# Designing a minibinder against a putative pre-16S rRNA nuclease

The target was a putative pre-16S rRNA nuclease from the PVC group.

Target sequence: MSRVLGVDYGERRLGFALSDEAQIIALPLGVIVVDHPRQARLAVERLIREKQVGRVVLGMPLNLNGTRGPAAAAVEHFMEQLRTTSNVPLETWDERLSSQAAERVLIAAGTRRAKRKTLTNQLAAQIMLQSYLDARQARGQNQDAWA

Starting binder: DDDDDDSEEEEDRILLLIMVINTLRRIRKYLKNNKSPSREDIRLIIDAISMVIERFIEFFDDD

The predicted pose of the binder on its target:
């Protein structure tokens, strides 16, 4: 049917993860290095076509106190650009909303220490997408209307 | 040299190992519970396992 594409957006690197057709498990896809924001948009649009993507979920990198910093603003800007060229639903997922405490600890530890660029971006996208899929399964609903 | 740098690398290796193990455990549970994954899903899973293992090996070789 359709898959969910998870995107960990960054200024120079994007990490990707993709769900199975039943939207149960998130699997890492890879990382790209971009020089311009247009390259990031084209890569997402290509994956949407080639992988039968029916929804894109962008990780929202909020500060720990819930405020938006420059990274969150960059994600919002990227999402608005995608909306003008994509017909699939787009939504953000707060990376702090992981339902698994161990996964949240792993994400926090990775962002607070020296990180290996290629590995951290791949796993961050996969962990974020899995958290999104787990939350949807727990609710049994496919809507972004609830708070 | 500095023990702090070695401790941070060791913690990163442990974190990576936990992430790899959790990913593989989820794949195992998915395959055990899924009635009939499509060929594309099976290929995606195989590629993901290969990628995760390759990145794990590279992380320890570089450091």
């Amino acid at each position: 049917m359709s898959r969910v594409l998870g995107v960990d957006y960054g200024e120079r690197r994007l990490g990707f993860a993709l769900s199975d057709e039943a939207q149960i498990i998130a699997l890492p896809l890879g990382v790209i290095v971009v020089d311009h924001p247009r390259q990031a948009r084209l890569a997402v649009e290509r994956l949407i076509r080639e992988k039968q993507v029916g929804r894109v979920v962008l990780g929202m990198p909020l500060n720990l106190n819930g405020t938006r910093g420059p990274a969150a603003a960059a994600v919002e800007h990227f999402m608005e650009q995608l909306r003008t060229t994509s017909n699939v639903p787009l939504e953000t997922w707060d990376e702090r909303l992981s339902s698994q405490a161990a996964e949240r600890v792993l994400i926090a530890a990775g962002t607070r220490r020296a990180k290996r660029k290629t590995l951290t971006n791949q796993l961050a996208a996969q962990i974020m997408l899995q958290s999104y899929l787990d939350a949807r399964q727990a609710r049994g609903q496919n809507q972004d209307a609830w708070a | 040299d500095d023990d702090d740098d070695d401790s941070e690398e060791e913690e990163d290796r442990i974190l990576l190992l936990i992430m790899v193990i959790n990913t593989l455990r989820r794949i195992r549970k998915y395959l055990k519970n899924n009635k009939s994954p499509s060929r594309e899903d099976i290929r995606l899973i195989i590629d993901a396992i290969s990628m995760v293992i390759e990145r794990f090996i590279e992380f320890f070789d570089d450091d």

All structures and outcomes here are a model's predictions, plausible but untested by experiment.

1. D41P, E58F and F59I were made in the starting binder, the first reference. D41 formed a salt bridge with target R3 and lay against target D20 and E21; E58 and F59 had no lasting contacts. The variant ranked far worse. It had no reliable pose, perhaps because proline both removed the charge and disrupted the second helix.

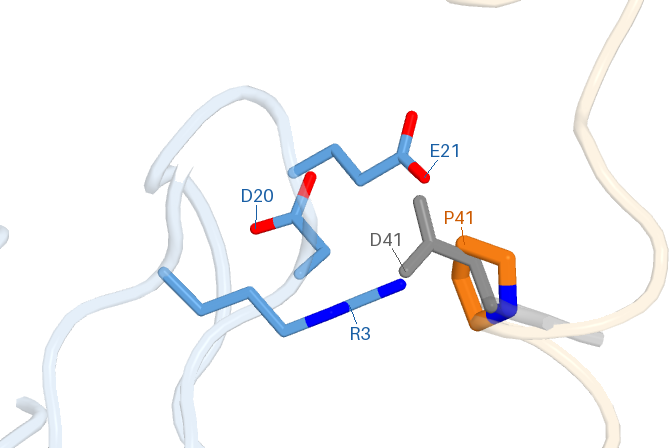
D41P overlaid on the earlier pose near target R3, D20 and E21, with the old side chain gray, the new one orange and target residues blue. Dashes in these pictures mark polar contacts in a single prediction; the text goes by what most predictions agree on, which may be fewer bonds.

2. D12F and S38Y replaced an aspartate that grazed target R113 and a serine hydrogen-bonded to target E21. Together they were expected to hurt badly. The model could not place the binder with confidence; bulky rings may suit these charged surroundings poorly.

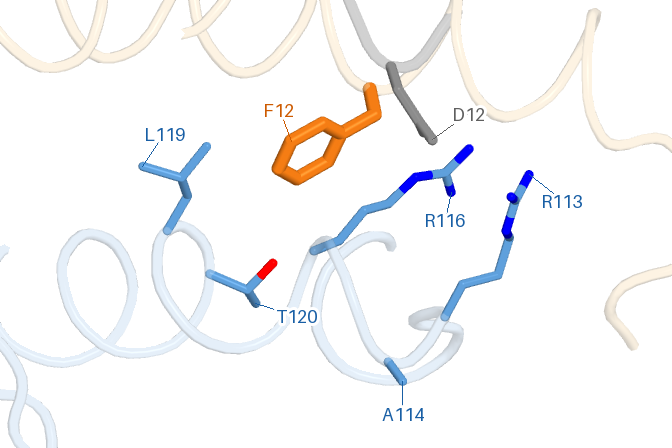
D12F with target R113, A114, R116, L119 and T120.

3. M19L and R55M altered a methionine resting on target L106, L123 and I127 and an arginine lying against target L119. The ranking hardly moved. In a shifted pose, L19 lost target L123 while M55 picked it up, so the hydrophobic changes may have offset each other.

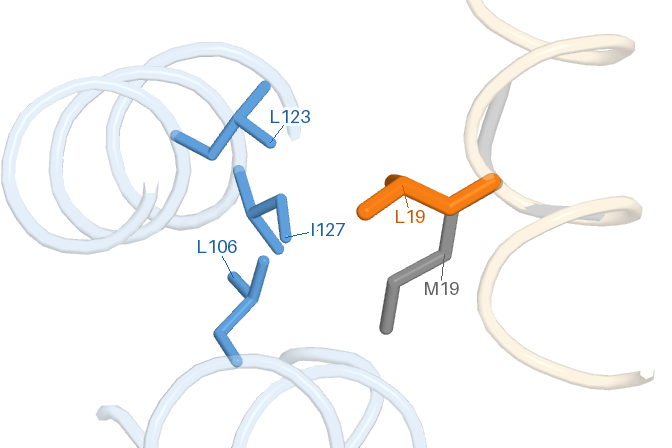
M19L near target L106, L123 and I127, with the old binder overlaid on the new pose.

4. E11R and R26Q came next. E11 paired with target R113, while R26 paired with target E103 and D134 and touched Q130. This variant was a far better predicted binder and became the reference. The pose shifted: R11 lay across target L106 and A109 and hydrogen-bonded to the G110 backbone, while Q26 rested on target I25 and hydrogen-bonded to Q130 and the A26 backbone. Binder E8 also gained a salt bridge with target R112. Close packing and backbone hydrogen bonds apparently outweighed the lost ion pairs, though neither mutation was tested alone.

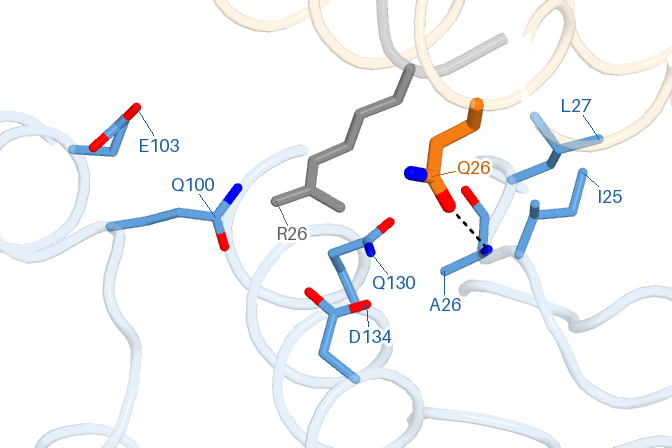
R26Q with target I25, A26, E103, Q130 and D134.

5. R11K, Y30K and E40L changed the arginine beside target L106, A109 and G110, a tyrosine on target D20 and I25, and a glutamate near the like-charged target E21. The variant ranked much worse. K30 gained a salt bridge with target D20 and L40 removed the repulsion, but K11 merely brushed target R116. Lysine, lacking arginine's broad guanidinium group, probably could not hold the same site.

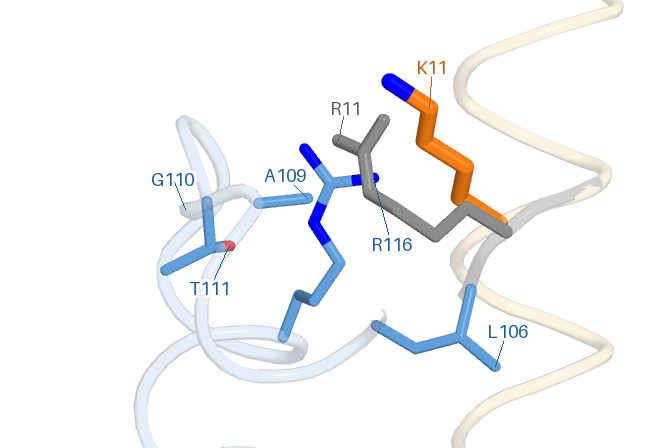
R11K with target L106, A109, G110, T111 and R116.

6. D5W, Q26N and R55H affected a salt bridge to target R112, the hydrogen bonds to target A26 and Q130, and a loose contact near target T118 and L119. They were expected neither to help nor to hurt. W5 found no steady partner, H55 settled against target T118 and L119, and N26 kept both hydrogen bonds. A shorter amide thus seemed sufficient at position 26.

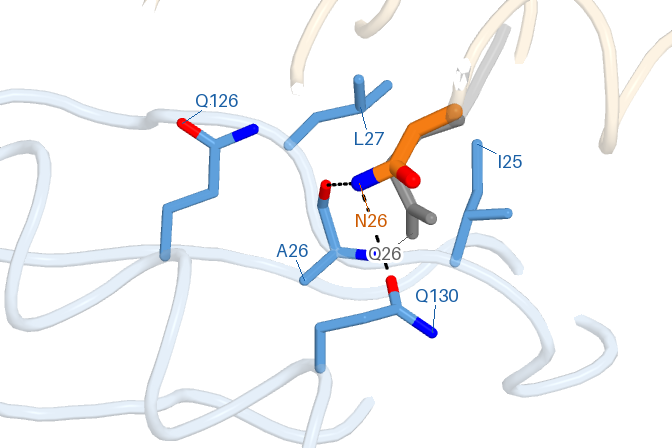
Q26N with target I25, A26, Q126 and Q130.

7. N22I and Q26M replaced an asparagine that skimmed target Q100, Q126 and I127 and the glutamine bonded to target A26 and Q130. The result was a poorer predicted binder. I22 met target I127, and M26 still covered target I25 and Q130, but the hydrogen bonds were gone. Set beside the tolerated asparagine, this suggested that the amide mattered more than side-chain length.

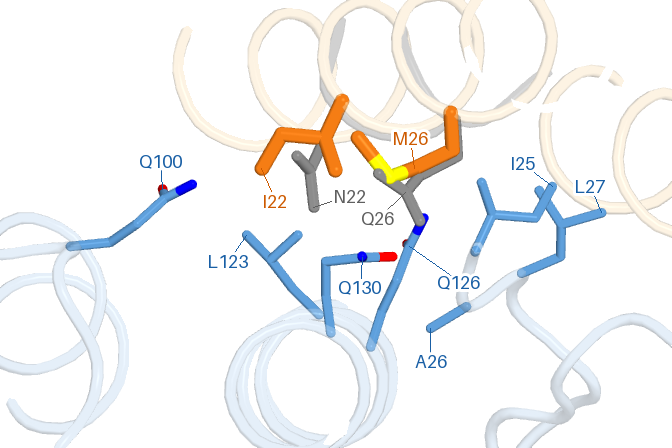
Q26M and N22I with target I25, A26, Q100, Q126 and Q130.

8. L16S, L44S and D62V were combined. L16 rested on target L119, L44 on target L18 and L27, and D62 only grazed the target's basic 113–116 stretch. The variant ranked far below the reference. S16 and V62 made no lasting contact, S44 made only faint ones, and the pose moved. Small polar serines probably left the target's leucines uncovered.

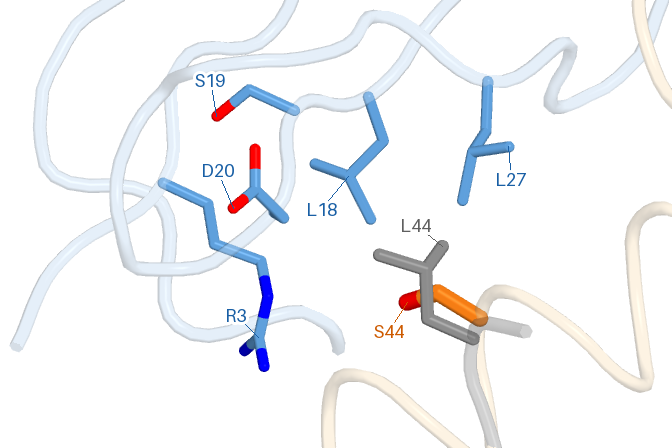
L44S with target R3, L18, D20 and L27.

9. V20L and D63Q changed residues with no steady target partners. The variant ranked about level with the reference. Neither new side chain engaged the target, which probably explained the tolerance, although a few contacts elsewhere faded.

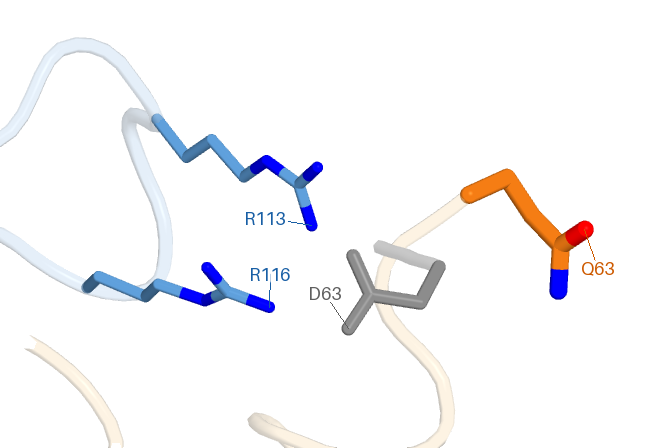
D63Q with target R113 and R116.

10. D12N, Q26F and D47F were made together. D12 now hydrogen-bonded to target T111 and paired with R116, Q26 bonded to target A26 and Q130, and D47 skimmed target K51. The combination was expected to hurt severely. No dependable pose emerged, so blame could not be assigned, but asparagine cannot form a salt bridge and phenylalanine cannot replace an amide's hydrogen bonds.

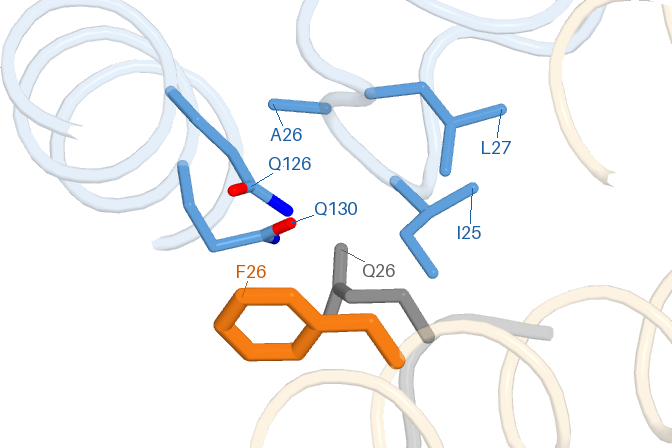
Q26F with target I25, A26, Q126 and Q130.

11. D12E lengthened the aspartate held by target T111 and R116, and A48G removed a methyl group resting on target L27 and P28. The variant was a much poorer predicted binder. E12 kept the salt bridge but lost the hydrogen bond, G48 scarcely reached target P28, and binder E8 left target R112 as the pose shifted. Charge alone may not suffice at position 12, and glycine may also have loosened the helix.

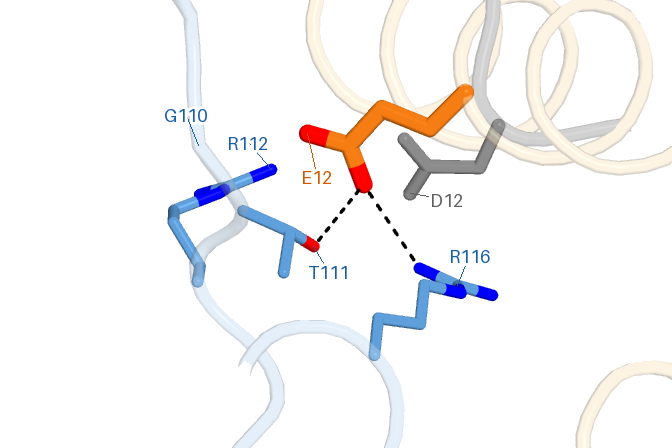
D12E near target G110, T111, R112 and R116, with the old binder overlaid on the new pose.

12. E9A, N22T and E58D altered a glutamate paired with target R113 and R116, the lightly engaged N22, and a glutamate hydrogen-bonded to target T118. This variant ranked worse. A9 had no partner, T22 remained marginal, and D58 only brushed target K115. The lost salt bridges were a likely cost.

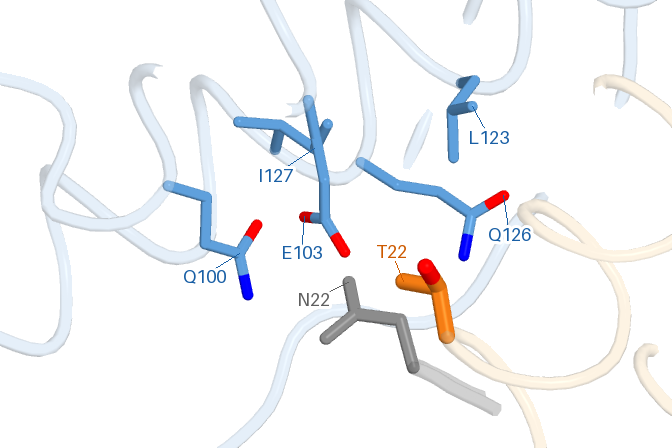
N22T with target Q100, E103, L123, Q126 and I127.

13. R55E and F59W changed an arginine loosely placed near target T118 and Q122 and a phenylalanine that lay against target R116 and bonded to it through the backbone. The pair was expected to hurt. E55 stayed loosely engaged, while W59 kept the packing without the hydrogen bond. Binder M19, T23 and Q26 also lost contacts, hinting at a subtly altered fit, but the cause was unclear.

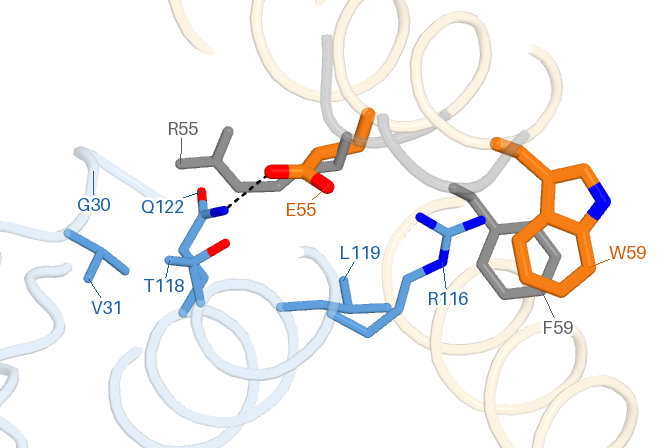
R55E and F59W with target V31, R116, T118, L119 and Q122.

14. T23G, I42K and D63Q were tried next. T23 touched target P28 and hydrogen-bonded to Q126; the other two had no steady contacts. The ranking was far worse. None of the new residues engaged the target, and in the shifted pose binder R11 left target L106 and A109. Since D63Q had been tolerated in variant 9, suspicion fell on the loss of the threonine or on K42 disturbing the binder's own fold.

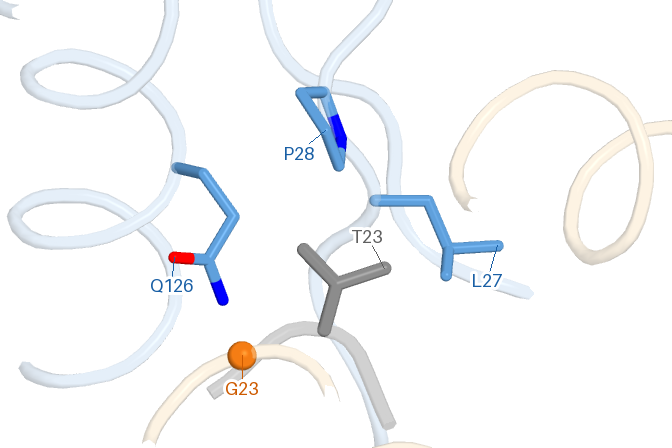
T23G with target L27, P28 and Q126.

15. L16G, K29E and R55I replaced the leucine on target L119, a lysine that lay on target I24 and I25 and bonded to D134 and Q137, and the loosely engaged R55. A far poorer predicted binder resulted. I55 reached target L119 and L123, but G16 and E29 lost their partners and the pose shifted. Glycine offered no hydrophobic cover, and target D134 probably repelled the glutamate.

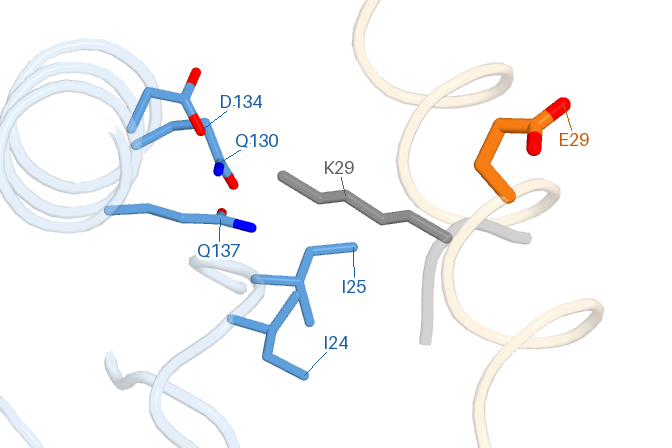
K29E with target I24, I25, Q130, D134 and Q137.

16. M19W, N22Q and D62S changed a methionine set against target L119, Q122 and L123, along with two residues that only grazed the target. The variant ranked worse. W19 kept both leucine contacts and hydrogen-bonded to target Q126, while Q22 and S62 had no steady partners. The pose moved and binder E9 lost its salt bridge with target R116, possibly to make room for the large indole.

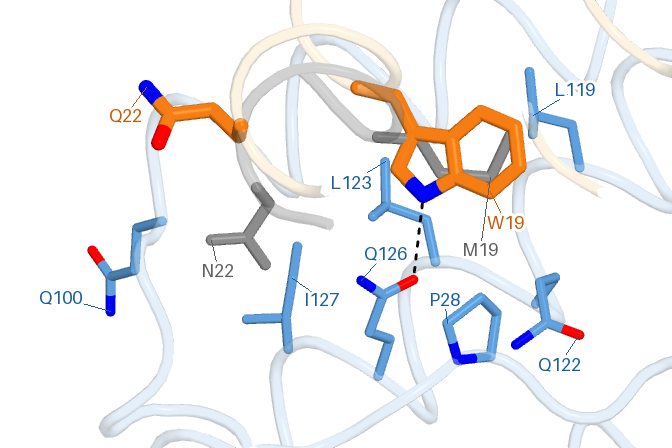
M19W and N22Q with target P28, L119, Q122, L123 and Q126.

17. E9Q neutralized the partner of target R113 and R116, and R11Y replaced the arginine beside target L106, A109 and G110. These mutations were expected to hurt. Q9 made no lasting contact, and Y11 touched only target G110, without the hydrogen bond. As in variants 5 and 12, the charge at position 9 and the arginine at 11 appeared hard to replace.

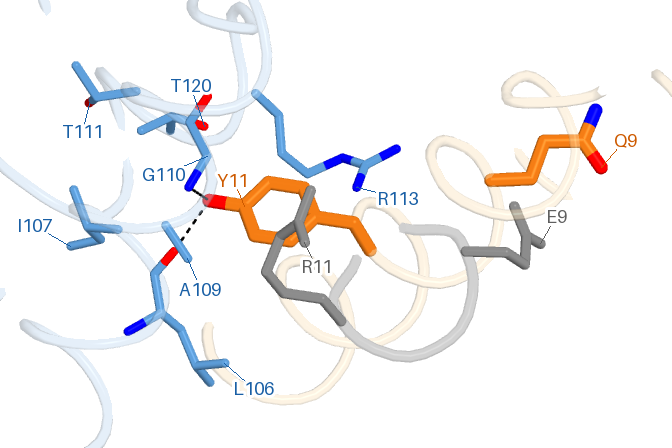
R11Y and E9Q with target L106, A109, G110, T111 and R113.

18. D5E, M51I and D62E altered an aspartate paired with target R112, a methionine on target P28 and G30, and an aspartate loosely near target K115. The variant ranked better and became the reference. E5 lost the salt bridge and E62 stayed peripheral, but I51 fitted against target P28, L29 and Q122. Binder R55 also gained a hydrogen bond to target T118, and F59 reached target L119. The branched isoleucine may have seated the second helix more snugly, though its effect was not isolated.

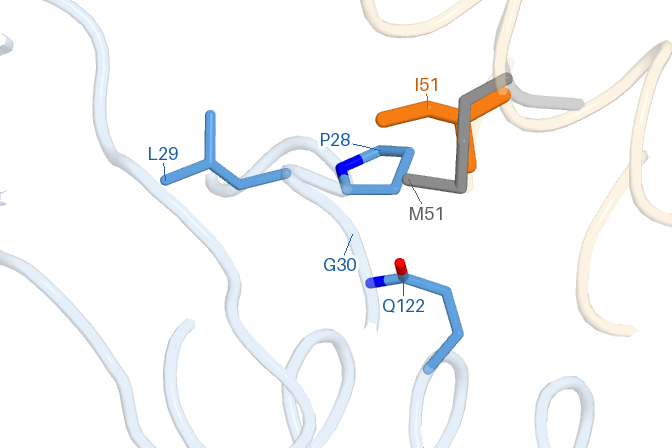
M51I with target P28, L29, G30 and Q122.

Variant 18 was the best design overall. It carried D5E, E11R, R26Q, M51I and D62E, had a confidently modelled interface, and ranked far better than the starting binder.

Final binder: DDDDEDSEEERDRILLLIMVINTLRQIRKYLKNNKSPSREDIRLIIDAISIVIERFIEFFDED

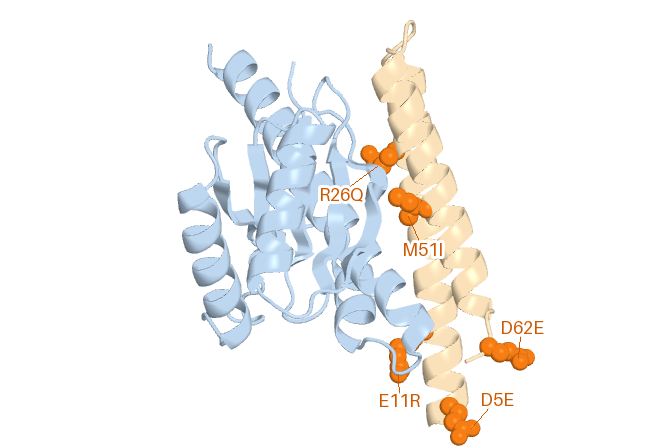
The final complex, with the target pale blue, the binder pale orange and side chains that differ from the start shown as orange spheres.

The predictions favored a binder that covered the target's hydrophobic patches with well-fitted nonpolar side chains. In the first helix, L15 met target L106 and I107, I18 met target L123, and L16 and M19 met target L119. In the second, L44, A48 and I51 covered target L18, L27, P28 and L29, and F59 lay on target R116 and L119.

Around these patches, the predictions favored acids at binder positions 8, 9 and 12 facing target R112 and R116, with aspartate preferred at 12. They also favored arginine at 11 over target L106 and A109, threonine at 23 beside target Q126, an amide at 26 beside target I25 and Q130, lysine at 29 opposite target D134, and aspartate at 41 near target R3. Binder positions 5, 20 and 63 tolerated change, and 55 accepted methionine or histidine.

Because mutations always came in groups, the cautions are inferences. The predictions argued against glycine or proline within the helices, serine in place of contacting leucines, removal or reversal of the paired charges at 9, 12 and 29, and nonpolar side chains at 26.